# Minibinder substitutions against a Cry22Aa Ig-like domain-containing protein

The target is the pesticidal crystal protein Cry22Aa Ig-like domain-containing protein from Mycoplasmatota.

Target sequence: MRKYLLGILILTTFLLSACNPTKDEERIFVLGRGQDTVEINTSWEDAGAWLEYEDMKVDVDSTTGTVDETTLGLYEIVYSLTYEEKDYTISRYVIVVDQTKPIITLNEGVDSITANGTWVDSGAIATDNSGEIITIIISGTVDTTITGTYEIVYSAEDSSGNIETVTRYVTVFE

Starting minibinder: MAKIKKANIKKLKAVLKLLTGKNLKQLADLMFDPEPSGIITFTDENGKERELTISAEDGELVPKV

Predicted complex (target, then binder):
Amino acid sequence: MRKYLLGILILTTFLLSACNPTKDEERIFVLGRGQDTVEINTSWEDAGAWLEYEDMKVDVDSTTGTVDETTLGLYEIVYSLTYEEKDYTISRYVIVVDQTKPIITLNEGVDSITANGTWVDSGAIATDNSGEIITIIISGTVDTTITGTYEIVYSAEDSSGNIETVTRYVTVFE
Amino acid sequence: MAKIKKANIKKLKAVLKLLTGKNLKQLADLMFDPEPSGIITFTDENGKERELTISAEDGELVPKV
Repeated sequence: MRKYLLGILILTTFLLSACNPTKDEERIFVLGRGQDTVEINTSWEDAGAWLEYEDMKVDVDSTTGTVDETTLGLYEIVYSLTYEEKDYTISRYVIVVDQTKPIITLNEGVDSITANGTWVDSGAIATDNSGEIITIIISGTVDTTITGTYEIVYSAEDSSGNIETVTRYVTVFE
Repeated sequence: MAKIKKANIKKLKAVLKLLTGKNLKQLADLMFDPEPSGIITFTDENGKERELTISAEDGELVPKV
């Protein structure tokens, strides 16, 4: 994984102050290296921001904004500092996403039968880390008149496009 | 992440409410790419298919609809 160094975002802001004293050009307002993408319903940690001035590190006065880890979306955190009568501000952007497949749990059932017997699909339950309700798509059939092993496939897709499949095996014996 | 001007952040936030979770994942991948370039297809409020184009111009991330 490539690492982004902290100085990337700051220097252009100070260039816009070209009519100002040279002291502004010696200060770097640094965005802490942190997590840009957050899996829904997991924890996000704020890496912060600070002013680097000589060998000093000056913490920000104010941090505004929040990341709602339970809601997909783009979030902005704003860091502000007034130091020696100068104002500094920078933003961090965080996106909450869902990249985790749903979980399919097969309901318990009787999946070995004698030929010409009766088989009933006991079904399955799908759950998702986002809390959304998911419809299971079922495919496959069992011909109870012919001995063999049959596959019933359960598929679930969440609204973020993550897909899970699970197979039930049904055996027809003589 | 490429730099993003305030006006372009505002534009992204306005489009964001029209995006689904699939499109949001695509947006995340583009925003945090050092050289973003891509197209996200989404459906607007009227059911019409639209495109959000993300590009890098002079070191800045530029969204267009």

All structures and outcomes here are computed predictions, and none comes from an experiment.

## 1. Pro34Val

Predicted binding after Pro34Val is far worse than that of the starting design. The binder's Pro34 lies in a loop after helix 2 and has no stable contact with the target, yet with valine the complex can no longer be modelled with confidence. Proline restricts the backbone, so it may hold this loop in a shape that supports the neighbouring helix. The starting design remains the current lead.

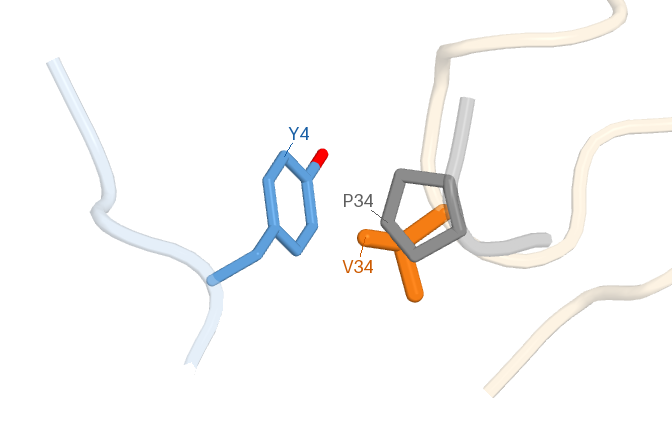
Pro34Val laid onto the earlier pose near target Tyr4, with the old side chain gray, the new one orange and the target blue. Each close-up shows one of several predicted models, with close polar atoms joined by dashes; only those that persist from model to model count as bonds in the text.

## 2. Lys22Phe

The binder is changed by Lys22Phe, and what follows is a large predicted impairment of binding. Lys22, in binder helix 2, rests against Ser160 and Gly161 in a target loop. With phenylalanine, no reliable binding position emerges. A flexible, charged side chain probably suits this polar edge better than a rigid aromatic ring, and Lys22 stays.

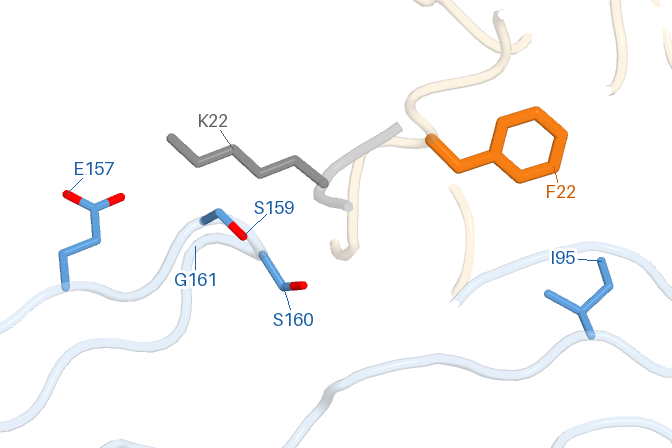
Lys22Phe laid onto the earlier pose, with target Ile95, Glu157, Ser159, Ser160 and Gly161.

## 3. Ser55Thr

Versus the current lead, the Ser55Thr variant is predicted to be the stronger binder. Position 55 lies in binder strand 2, and neither residue there keeps a contact with the target. Threonine's branched side chain generally favors strands, so the benefit may come through the binder's own fold. This design becomes the current lead.

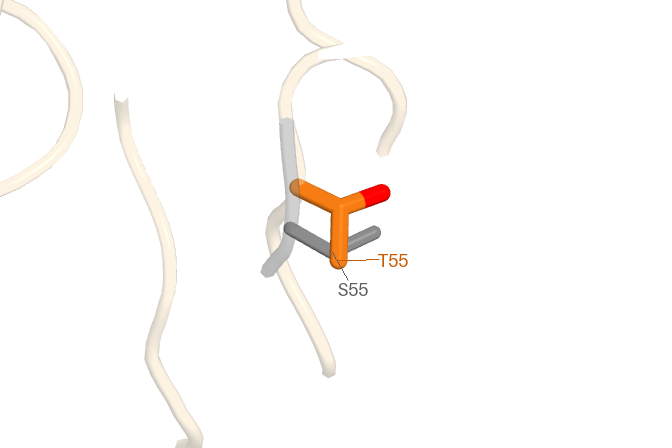
Ser55Thr, with no target residue close enough to be drawn.

## 4. Asn8Asp

Were the binder to take on Asn8Asp, the expected result would be a loss of binding. This position in binder helix 1 has no lasting target contact before or after, so the contacts offer no explanation. The added negative charge could be unwelcome near a target rich in acidic residues. Asn8 is retained.

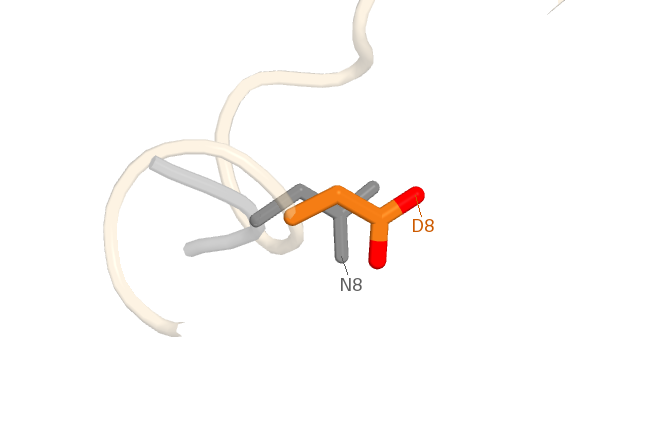
Asn8Asp, with no target residue in drawing range.

## 5. Pro63Val

Modelled binding strength for the Pro63Val variant is higher than for the current lead. Both residues sit clear of the interface, in binder strand 3. Valine favors strands and restores the backbone NH that proline lacks, which may make the sheet more regular. Pro63Val joins Ser55Thr in the current lead.

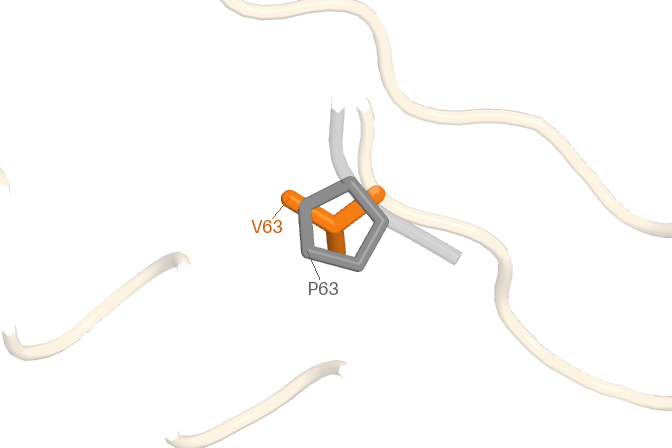
Pro63Val, with no target residue near enough to show.

## 6. Ala28Ile

Computed binding after Ala28Ile is far worse than that of the current lead. Ala28, in binder helix 2, sets its methyl group against Ile95 in a target strand. With isoleucine, the model cannot place the binder reliably. Although the new residue is hydrophobic like its partner, there seems to be too little room for it, and alanine is kept.

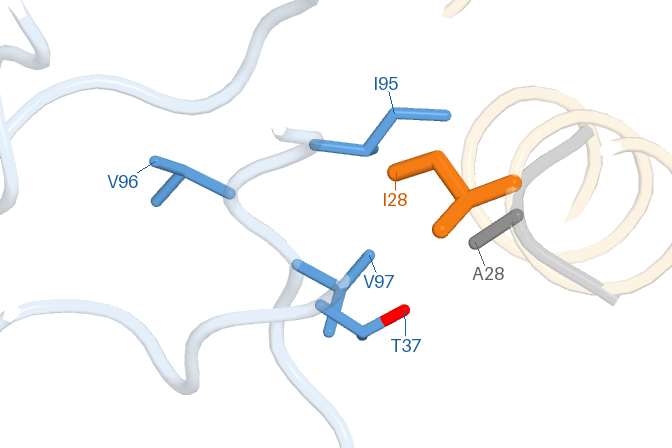
Ala28Ile laid onto the earlier pose, with target Thr37, Ile95, Val96 and Val97.

## 7. Ile4Lys

The binder is changed by Ile4Lys, and predicted binding falls sharply. In the current lead, Ile4 reaches from the binder's N-terminal loop to target Tyr93. Lysine does not keep that contact, the binder shifts on the target, and binder Phe32 also loses Tyr93. The hydrophobic residues around this tyrosine appear to depend on one another, so a charge among them may disturb the whole group. The substitution is dropped.

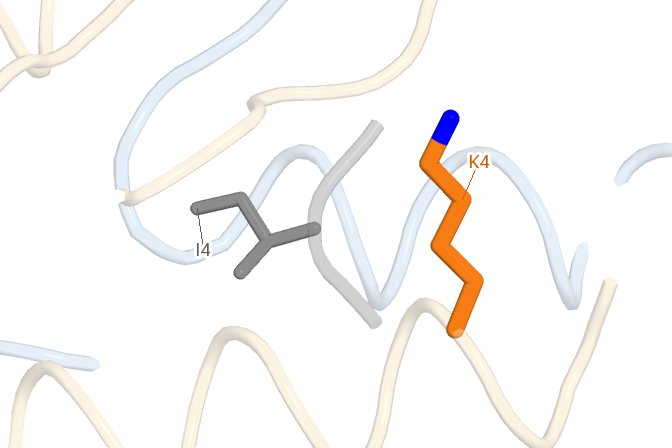
Ile4Lys with the old binder laid onto the new pose and no target residue close enough to be drawn.

## 8. Ser37Lys

Versus the current lead, the Ser37Lys variant probably binds more strongly, according to the prediction. Position 37 in binder strand 1 forms no persistent target contact with either side chain. Extra positive charge might complement the acidic target from a distance, but no salt bridge appears to confirm this. Ser37Lys is carried forward with Ser55Thr and Pro63Val.

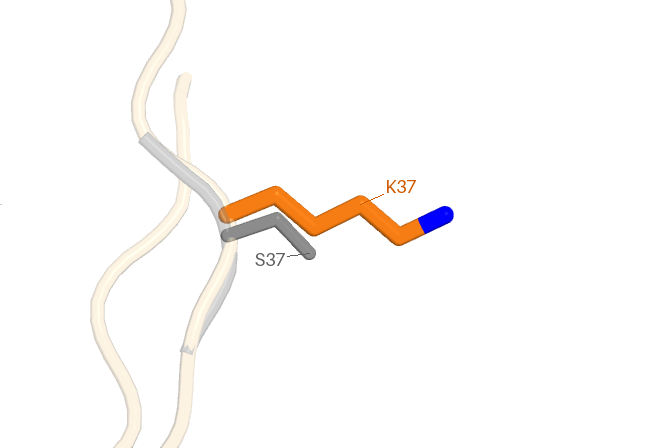
Ser37Lys, with no target residue in drawing range.

## 9. Met1Phe

Giving the binder Met1Phe would be expected to weaken binding. The binder's Met1 touches target Tyr93 in the starting design, but has no stable contact in the current lead. Phenylalanine finds none either, so the larger hydrophobic group gains no partner. The contacts leave the decline unexplained, and Met1 stays.

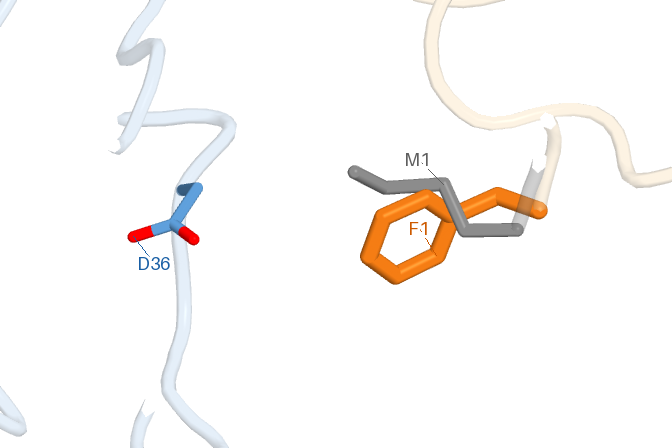
Met1Phe, shown with target Asp36.

## 10. Phe32Leu

Predicted binding strength for the Phe32Leu variant is much lower than for the current lead. Phe32, in binder helix 2, lies against target Asp36, Tyr93 and Ile95. Leucine keeps none of these contacts, and its neighbour Met31 comes away from target Leu74 and Tyr93. A new backbone-to-backbone hydrogen bond between binder Lys22 and target Ser159 does not compensate. Leucine probably lacks the reach and flat face needed to cover this patch, and Phe32 is retained.

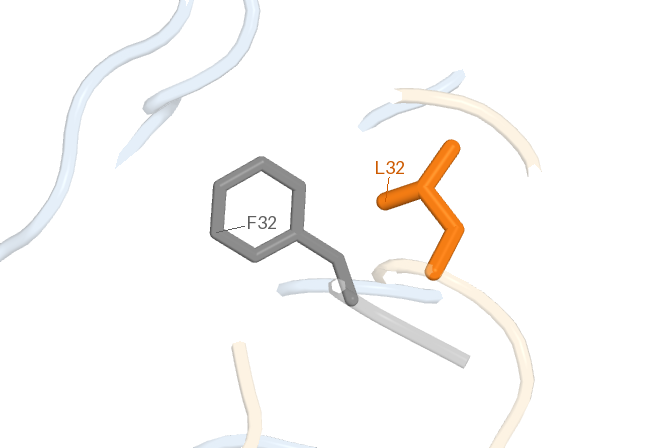
Phe32Leu with the old binder laid onto the new pose and no target residue near enough to show.

## 11. Lys13Asn

Modelled binding after Lys13Asn is far worse than that of the current lead. Lys13, in binder helix 1, forms a salt bridge with Glu76 in a target strand. Asparagine is shorter and neutral, and the variant has no dependable predicted placement. The charge pair likely helps fix helix 1 on the target, though asparagine's weaker preference for helices may also matter. Lys13 stays.

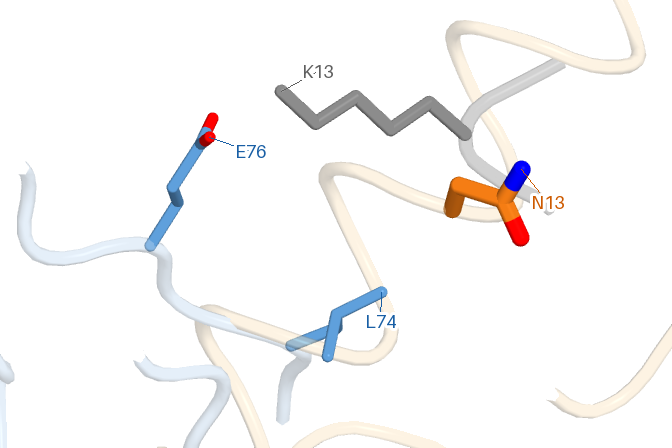
Lys13Asn laid onto the earlier pose, with target Leu74 and Glu76.

## 12. Asp29Ser

The binder is changed by Asp29Ser, and the prediction is enhanced binding. Position 29 is in binder helix 2, next to Ala28, but neither aspartate nor serine holds a target contact. Removing a negative charge may ease repulsion from the acidic target, an inference consistent with Asn8Asp and Ser37Lys. The current lead now carries Asp29Ser + Ser37Lys + Ser55Thr + Pro63Val.

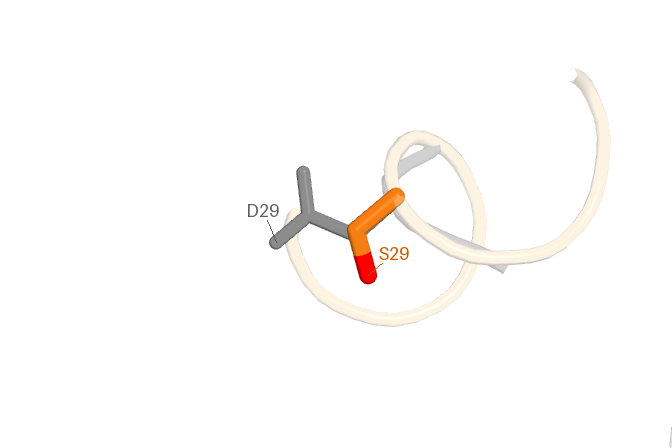
Asp29Ser, with no target residue close enough to be drawn.

## 13. Asp33Asn

Versus the current lead, the Asp33Asn variant is predicted to be about an equally good binder. This loop position follows binder Phe32 and has no sustained target contact in either form. Removing a negative charge is therefore not enough in itself, and any charge effect seems to depend on location. The current lead keeps Asp33.

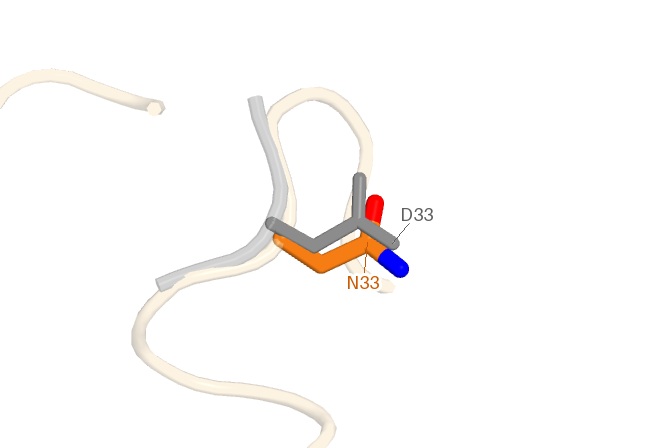
Asp33Asn, with no target residue in drawing range.

## 14. Ala28Gln

Were the binder to take on Ala28Gln, the predicted result would be a large loss of binding. Glutamine keeps alanine's contact with target Ile95 and also reaches target Thr37, to which it donates or accepts a hydrogen bond. Binder Lys22 gains a salt bridge with target Glu157 and a contact with Gly161.

These additions do not account for the decline, and more contacts need not mean a better design. Hydrophobic isoleucine and polar glutamine both fare badly here, which points to size: helix 2 may need a small residue to sit close to the target strand. Ala28 stays.

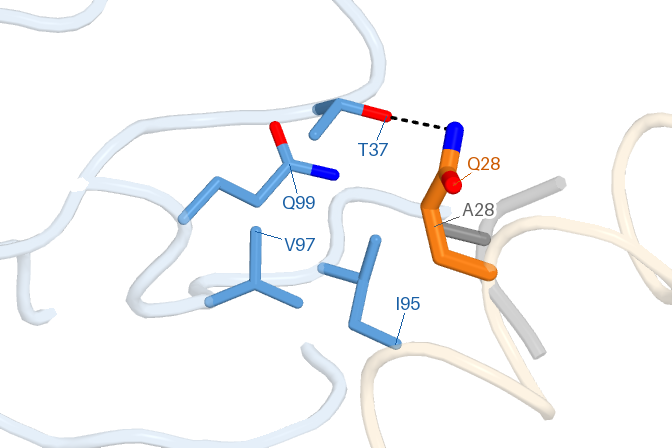
Ala28Gln, shown with target Thr37, Ile95, Val97 and Gln99.

## 15. Phe32Met

Computed binding strength for the Phe32Met variant is lower than for the current lead. Methionine gives up the ring's contacts with target Asp36, Tyr93 and Ile95, and only grazes target Thr37. Binder Met31 picks up Ile95, while binder Leu24 loses it. The setback is milder than with leucine, perhaps because methionine is longer and more adaptable, but neither reproduces the aromatic ring's fit. Phe32 is kept.

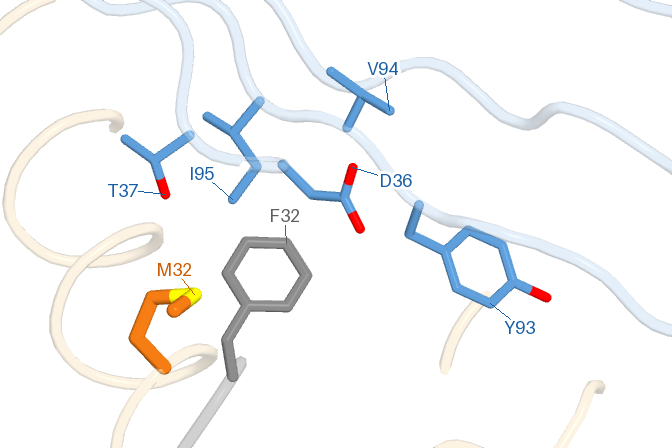
Phe32Met, shown with target Asp36, Thr37, Tyr93, Val94 and Ile95.

## 16. Leu12Lys

Predicted binding after Leu12Lys is far worse than that of the current lead. Leu12, in binder helix 1, makes a hydrophobic contact with target Leu74 that lysine does not maintain. The salt bridge from binder Lys13 to target Glu76 also disappears, as does the contact between binder Phe32 and target Tyr93. A charge on this nonpolar face probably unsettles both helices, and the substitution is dropped.

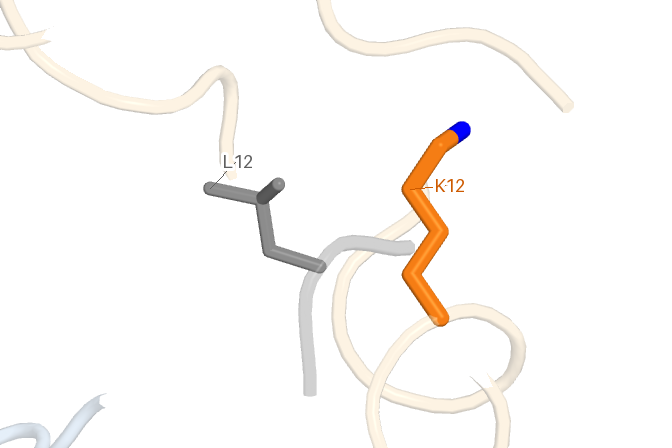
Leu12Lys with the old binder laid onto the new pose and no target residue near enough to show.

## The best design

The best design overall is design 12, with Asp29Ser + Ser37Lys + Ser55Thr + Pro63Val. It is predicted to bind far better than the starting design, and its interface is modelled with confidence. None of the substituted positions holds a steady target contact, so the gains appear to be indirect.

Final sequence: MAKIKKANIKKLKAVLKLLTGKNLKQLASLMFDPEPKGIITFTDENGKERELTITAEDGELVVKV

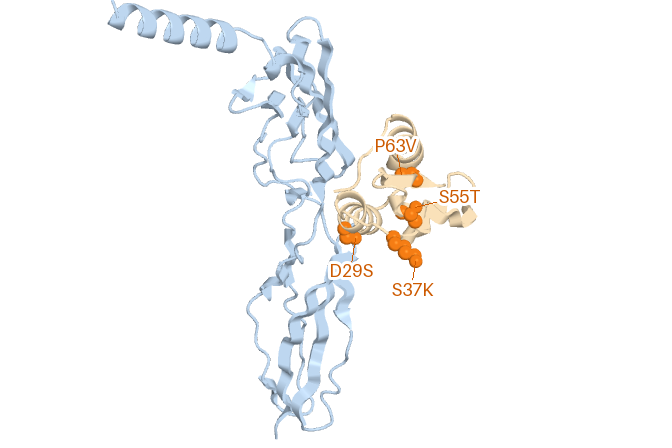
The whole final complex, with the target pale blue, the binder pale orange and the side chains that differ from the start as orange spheres.

## What this target wants from a binder

The predictions favor hydrophobic cover over the target's Leu74, Tyr93 and Ile95. Binder Ile4 and Ile9 meet Tyr93, Leu12 and Leu16 meet Leu74, and Met31 bridges the two. Leu24, Leu27 and Ala28 gather around Ile95, while Phe32 spans Asp36, Tyr93 and Ile95. Among the positions tested, 4 and 12 do best with a nonpolar side chain, 28 with a small one and 32 with an aromatic ring.

At the edges, the models favor long, positively charged side chains. Binder Lys13 pairs with target Glu76, and lysine is preferred to phenylalanine at binder position 22. Binder Lys25, which is not varied, lies along target Val97 and Gln99 and hydrogen bonds to Asn162 and the backbone of Ser160.

Away from the interface, the predictions favor strand-forming residues at binder positions 55 and 63, serine at 29 and lysine at 37. They advise against replacing Pro34 with valine, adding negative charge at 8, placing phenylalanine at 1, enlarging Ala28, or putting lysine into the hydrophobic face.